Substitutions in a nanobody against a DUF1450 protein

Target, a DUF1450 domain-containing protein from Bacillaceae: MRVNRIECCLINRLNGSDELLSSLEEKENVRIETFNCIGNCLICSTKFHTILNGNRYVADTPDELKKLIVSNL

Starting nanobody: QVQLQESGGGLVQAGGSLRLSCTTSGLTSSIDAVSWFRQAPGEEREFVGAIIVADGYADYADSVKGRFTISRDNAKNTFYLQMNSLKTEDTAVYYCAAVIIDRSRRDRLYYYWGQGTQVTVSS

Structure prediction before any mutation:
Amino acid sequence: MRVNRIECCLINRLNGSDELLSSLEEKENVRIETFNCIGNCLICSTKFHTILNGNRYVADTPDELKKLIVSNL
Amino acid sequence: QVQLQESGGGLVQAGGSLRLSCTTSGLTSSIDAVSWFRQAPGEEREFVGAIIVADGYADYADSVKGRFTISRDNAKNTFYLQMNSLKTEDTAVYYCAAVIIDRSRRDRLYYYWGQGTQVTVSS
Repeated sequence: MRVNRIECCLINRLNGSDELLSSLEEKENVRIETFNCIGNCLICSTKFHTILNGNRYVADTPDELKKLIVSNL
Repeated sequence: QVQLQESGGGLVQAGGSLRLSCTTSGLTSSIDAVSWFRQAPGEEREFVGAIIVADGYADYADSVKGRFTISRDNAKNTFYLQMNSLKTEDTAVYYCAAVIIDRSRRDRLYYYWGQGTQVTVSS
């Protein structure tokens, strides 16, 4: 079973992604790493984004982002 | 342990301004961010904005961007929320929170909350 690495920024977590990202941690195959910035800071200010296994995913809402993450685990 | 105290809430007319304060004490050197949230009656708590302590970068919810500003006074361990151009929909209890990333617990976020301060914006 591989470990899926999800990199995210702190302000996105505070703005709404923390609860859904924390729920993904309950799965043994997911690891969340949180940084002040994961690149592309203009996107951080207007959208939600993560880097899943080296691939960036962007969405307008935390729920949409969760769907993208789950589809690509 | 971090303790927070909000102050500066009150009644203000629409179009007015108000500055909230959040004074931190205790183990403040480990704080990664200070964030403001608000909650109106019957609604879920809503993110307002946050400042990253290490570099002073701040960002805001779209609903307040351009009207609200977060700043800090390091000498007083105090963070401010300057609210300009207030609208009736800004009426809420405002909370500040100290946020700590627990690197030893898989980057879980820990929140230390103040008691909240009421902001009421009248038309």

The site combined a helical patch of the target (L10, I11, R13, L14, N15, D18, S45), a strand (V30, E33, T34) and loop residue N36. The nanobody's CDR2 lay over I11, its framework touched L14, N15 and S45, and its CDR3 spanned helix and strand. Numbering is sequential along each chain, and substitutions always refer to the nanobody. All structures and binding effects were computed rather than measured.

1. I52L/D59N/I101L appeared neutral for predicted binding, so the starting design was kept. In CDR2, L52 and N59 touched the same target residues as their predecessors. In CDR3, L101 stayed against the target's T34 but left L10, apparently at little net cost.

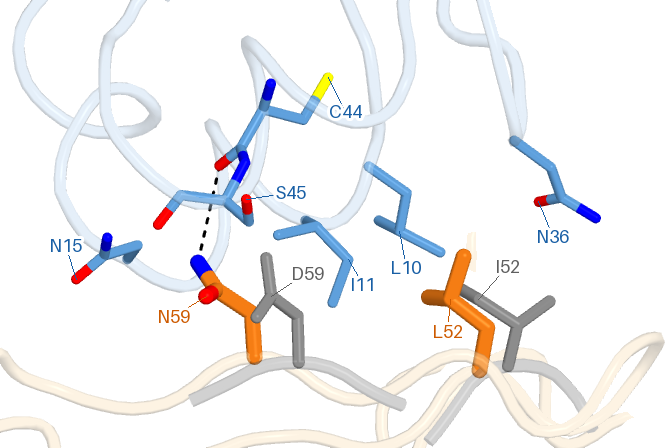
I52L and D59N near target L10, I11, N36 and S45, with old side chains gray, new ones orange and target residues blue. Throughout, dashed lines are the polar contacts of just the one model drawn; the description keeps to bonds found in a majority of the models.

2. The S35N/A50V/A54R mutant was predicted to bind far more weakly. The original small residues, in CDR1 and CDR2, had only grazed the target's I11, L14 and N36. Larger ones may have crowded the interface, but the mutant could not be placed reliably.

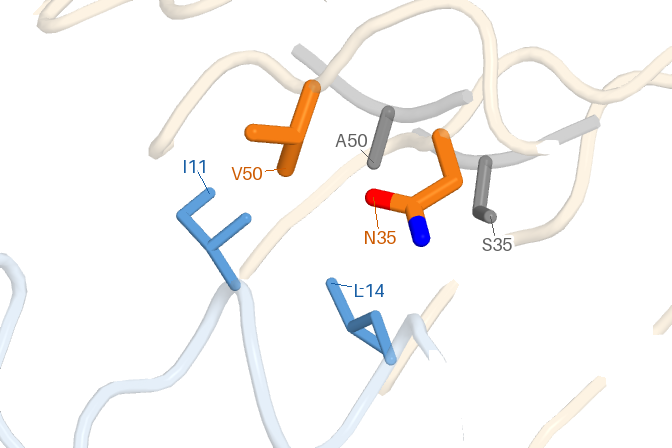
A50V and S35N near target I11 and L14.

3. With R106N, predicted affinity climbed sharply, giving a new best design so far. The CDR3 arginine had hydrogen-bonded to the target's V30 backbone. Asparagine kept that bond, added bonds to E25 and the I32 backbone, and rested against R31. Its short amide, both donor and acceptor, probably suited the exposed strand edge. Neighboring D107 also gained a bond to the target's T34 side chain.

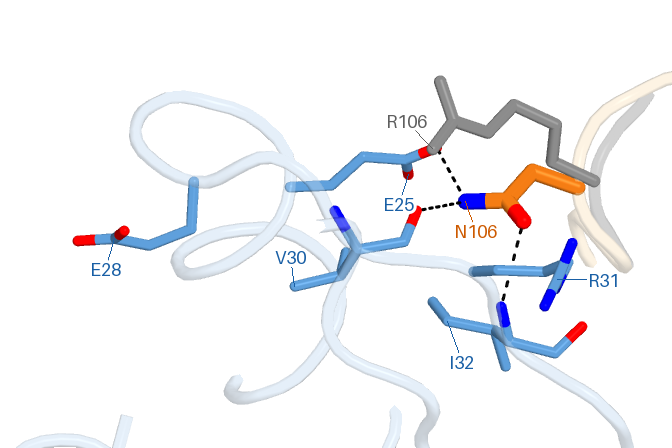
R106N near target E25, V30, R31 and I32.

4. R103P/D107G/R108G appeared to compromise predicted binding. P103 lost arginine's hydrogen bond to the target's T34 backbone. G107 bonded to R13, I32 and T34 through its main chain, but lacked aspartate's side-chain contacts. R108 had made no lasting contact, so the other losses seemed likelier causes.

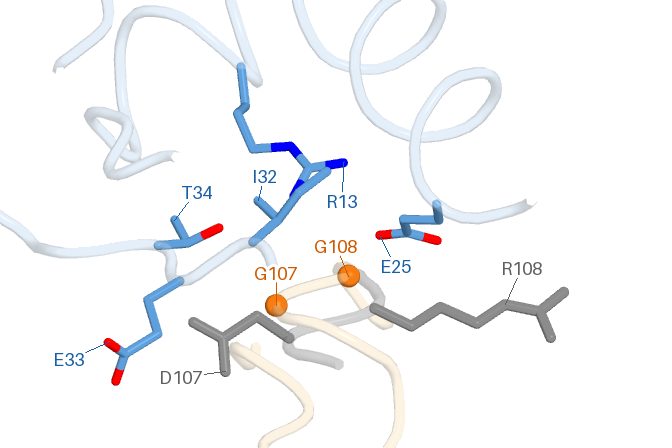
D107G and R108G near target R13, E25, I32, E33 and T34.

5. The D32N/S35G/Y111W mutant was the stronger binder in the model and became the best design so far. W111 in CDR3 kept tyrosine's contact with the target's L14 and restored a hydrogen bond to D18 that had disappeared with R106N, as an indole's broad face and NH allow. N32 and G35 remained peripheral, but the nanobody's A33 between them now met L10 and L14. No substitution could be credited alone.

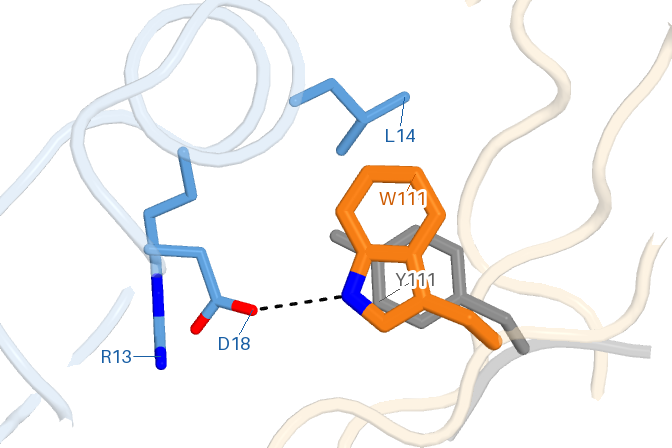
Y111W near target R13, L14 and D18.

6. With N106R/D107S/W111H, predicted affinity slipped. CDR3 shifted along the target strand: R106 moved to E33, T34 and F35, while S107 took over contacts with E25 and I32. The smaller H111 hardly reached L14 and lost the D18 bond. The new contacts apparently did not make up for the old.

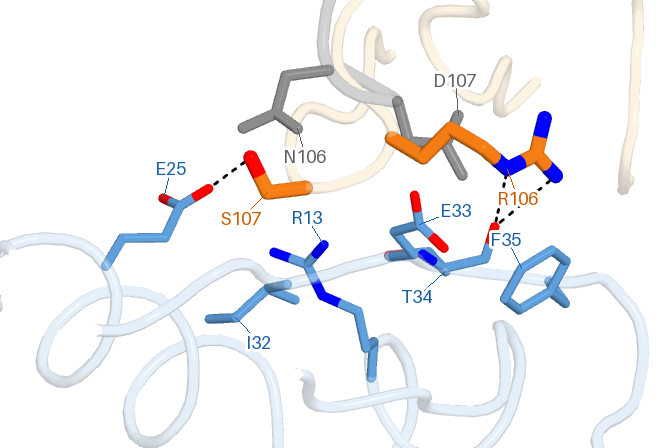
N106R and D107S near target R13, E25 and I32 to F35, with the old binder laid onto the new pose.

7. A54S/D59S/I101L appeared to leave predicted binding unchanged and was not kept. The S54 hydroxyl added a hydrogen bond to the target's N36, and S59 preserved one to S45. L101 again lost contact with L10, perhaps offsetting the gain.

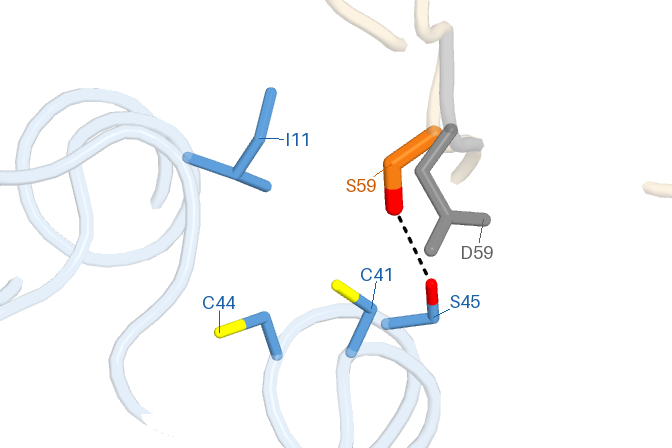
D59S near target I11, C41, C44 and S45.

8. The S30L/V53T/D59S mutant was predicted to be neither stronger nor weaker, and was set aside. Positions 30 and 53 stayed clear of the target. S59 lay against the target's I11 and S45 without aspartate's hydrogen bond, suggesting that neither this bond nor the charge was essential.

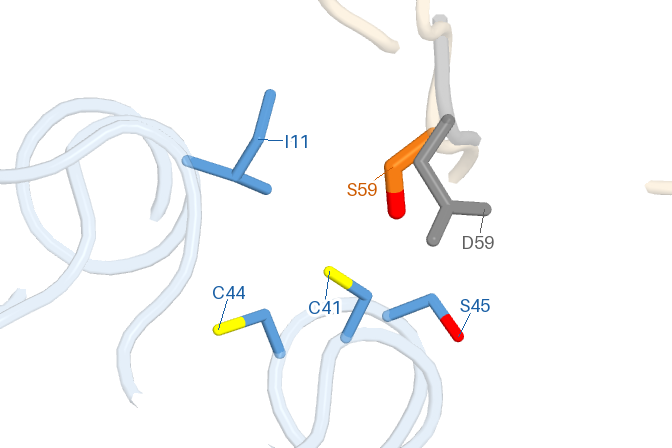
D59S beside target I11, C41, C44 and S45.

9. With D59L/D107I/L109I, predicted affinity fell steeply. No dependable pose emerged. Both aspartates had hydrogen-bonded to the target, D59 to S45 and D107 to T34, which hydrocarbon side chains cannot do. Isoleucine also altered the shape that L109 had presented to R13 and D18.

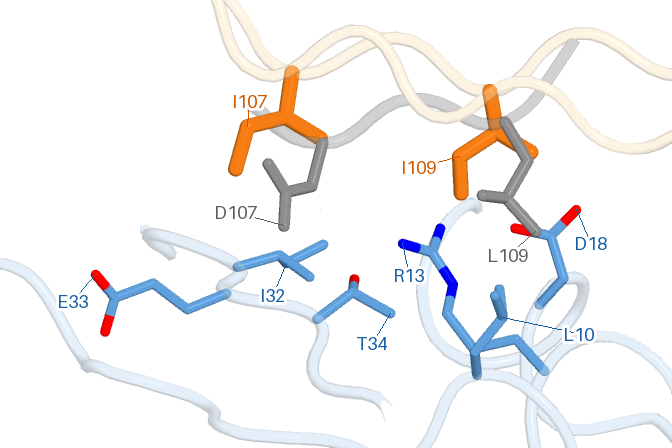
D107I and L109I near target R13, D18 and I32 to T34, with the mutant laid onto the earlier pose.

10. I52T/I101P/L109F appeared to compromise predicted binding severely. It shortened a side chain lying on the target's I11 and N36, put a rigid proline opposite L10 and T34, and added bulk beside R13 and D18. Without a trustworthy pose, the cause remained open.

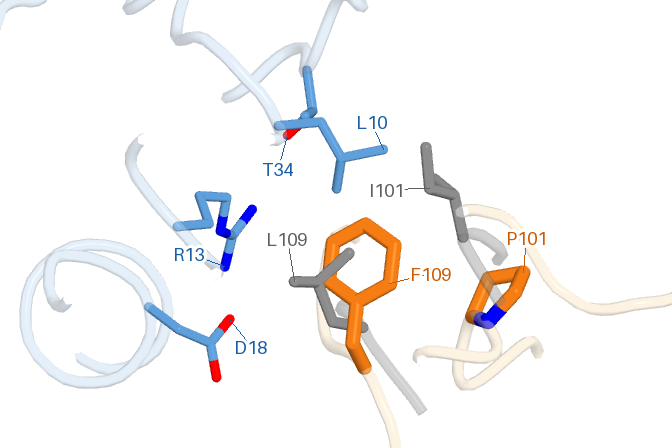
L109F and I101P near target L10, R13, D18 and T34.

11. The N32F/I101G/L109F mutant was a far weaker binder in the model. Its placement was also uncertain. Glycine removed the side chain that had covered the target's L10 and T34, while either phenylalanine may have been too bulky. Like the preceding mutant, it changed 101 and 109 together, so their effects were inseparable.

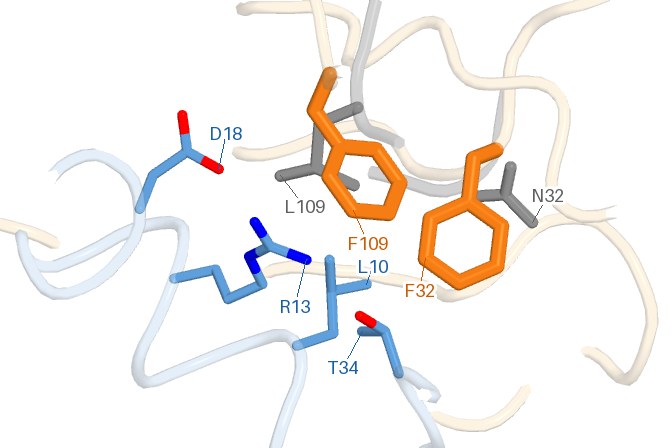
L109F and N32F near target L10, R13, D18 and T34.

12. With I101L/R103Y/N106Q, predicted affinity dropped sharply. Y103 lost the bond to the target's T34 backbone, and Q106 only brushed E25 and the strand. Glutamine offers asparagine's amide on a longer stem, so reach probably mattered. I101L had been tolerated in earlier combinations, making it the least likely cause.

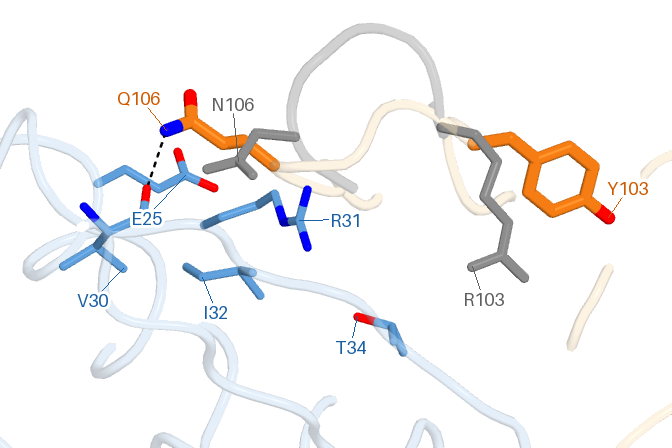
N106Q and R103Y near target E25, V30, R31, I32 and T34.

13. V34T/V99I/N106G appeared to weaken predicted binding greatly. In CDR3, I99 still lay on the target's L14, while position 34 in CDR1 lost only a marginal contact. G106 gave up the hydrogen bonds to E25, V30 and I32, the most plausible explanation.

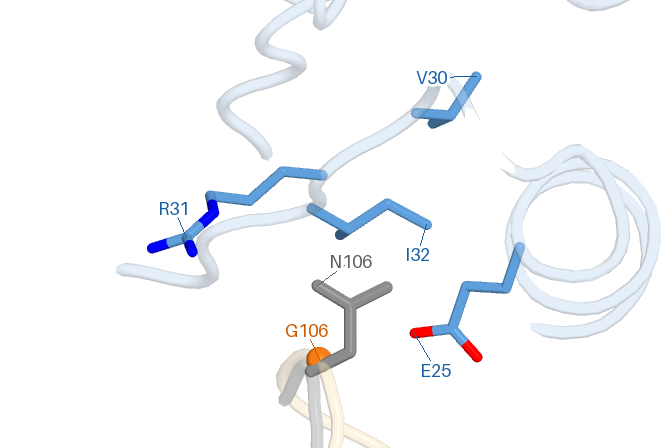
N106G near target E25, V30, R31 and I32.

14. The I52L/A54S/D59S mutant was predicted to be the stronger binder and became the best design so far. L52 reached the target's L10 as well as I11 and N36. S54 and neighboring D55 hydrogen-bonded to N36, while S59 kept I11 but left S45. Unlike the neutral seventh mutant, this one had L52 and retained I101, so fuller hydrophobic cover of L10 may have helped.

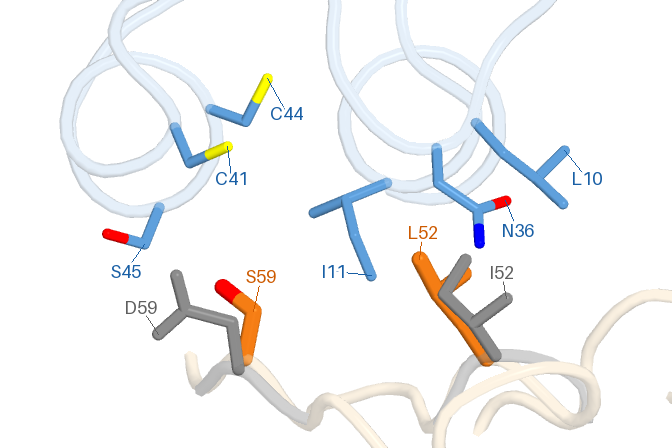
I52L and D59S near target L10, I11, N36 and S45.

15. With L52T/I101L/N106P, predicted affinity fell markedly. Both T52 and L101 lost the target's L10, and CDR2 loosened around I11. P106, unable to donate hydrogen bonds, merely rested on E25. The nanobody's R105 also came near the target's R31, a potentially repulsive pairing.

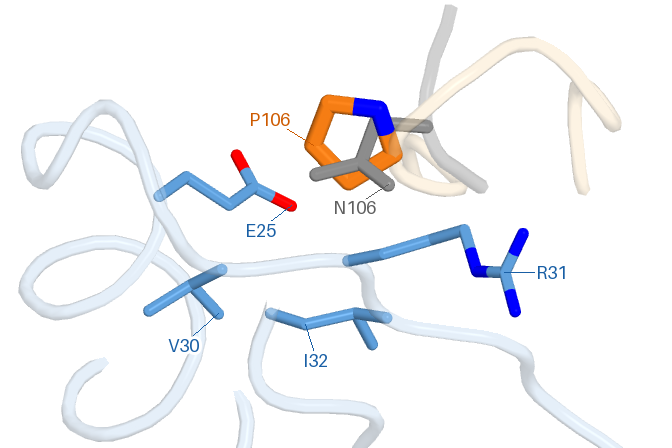
N106P near target E25, V30, R31 and I32.

16. A33Y/N106M/D107V appeared highly damaging to predicted binding. The model found no convincing pose. Tyrosine may not have fitted where alanine met the target's L10 and L14, and methionine and valine removed the polar groups that had held the strand.

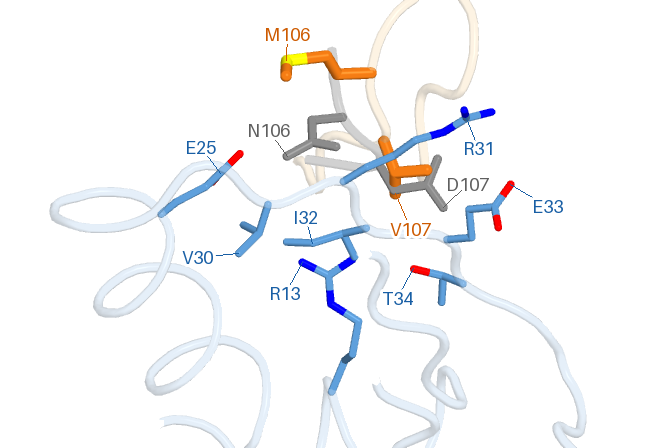
D107V and N106M near target R13, E25 and V30 to T34, with the mutant laid onto the earlier pose.

17. The S54Y/R103N/D107Q mutant was computed to be a much weaker binder. Y54 lost the hydrogen bond to the target's N36, and N103 no longer reached T34. Q107 still bonded to the T34 backbone, but not its side chain. A new salt bridge from the nanobody's R108 to the target's E26 was evidently not enough to compensate.

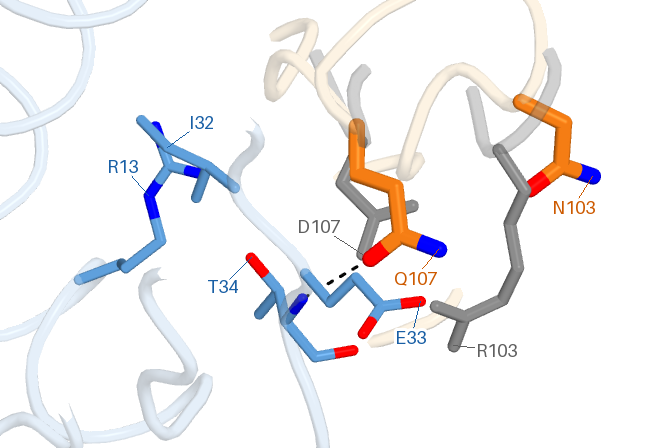
D107Q and R103N near target R13, I32, E33 and T34.

18. With D107L alone, predicted affinity slid a long way. Leucine kept the main-chain bond to the target's R13 but moved toward E25, R31 and I32, abandoning the bonds to T34. CDR1 and CDR2 lost contacts too. Since leucine is close to aspartate in shape, the carboxylate probably anchored the loop.

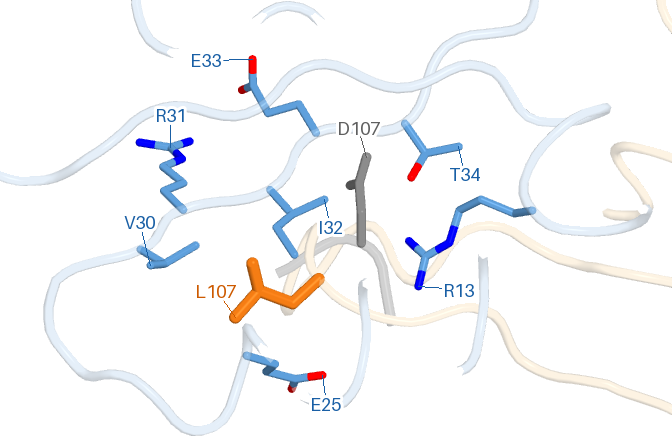
D107L near target R13, E25 and V30 to T34.

The best design overall was the fourteenth mutant, carrying D32N/S35G/I52L/A54S/D59S/R106N/Y111W. It was predicted to bind far better than the start, with a confidently modelled interface.

Final nanobody: QVQLQESGGGLVQAGGSLRLSCTTSGLTSSINAVGWFRQAPGEEREFVGAILVSDGYASYADSVKGRFTISRDNAKNTFYLQMNSLKTEDTAVYYCAAVIIDRSRNDRLYWYWGQGTQVTVSS

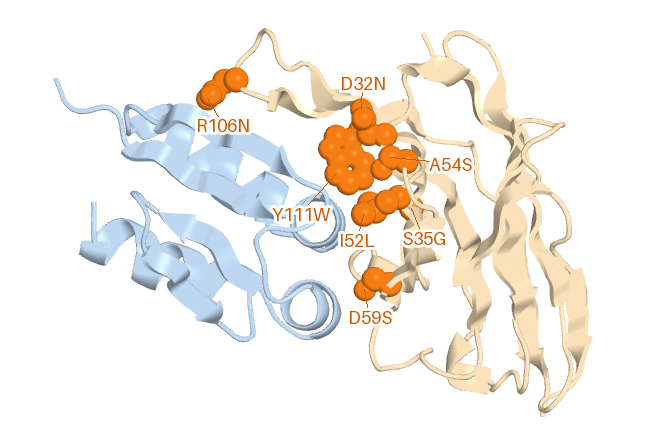
The final complex, with the target pale blue, the nanobody pale orange and side chains that differ from the start as orange spheres.

Against this target, the predictions favored short polar side chains along the strand: N106 for the target's E25 and the V30 and I32 backbone, and D107 for T34. These had the clearest support, from single substitutions. R103 supplied a longer reach to the T34 backbone.

Over the target's L10, I11 and L14, they favored hydrophobic cover from A33, F47, L52, Y57, V99, I101 and L109. At the margins, W111 combined packing with a bond to the target's D18, and small polar S54 suited N36. Position 59 tolerated aspartate, asparagine or serine.

The predictions argued against hydrophobic, longer or missing side chains at 106 and 107. With less certainty, because these changes came in groups, they also disfavored replacing R103, putting glycine or proline at 101, and adding bulk at 33, 54 or 109.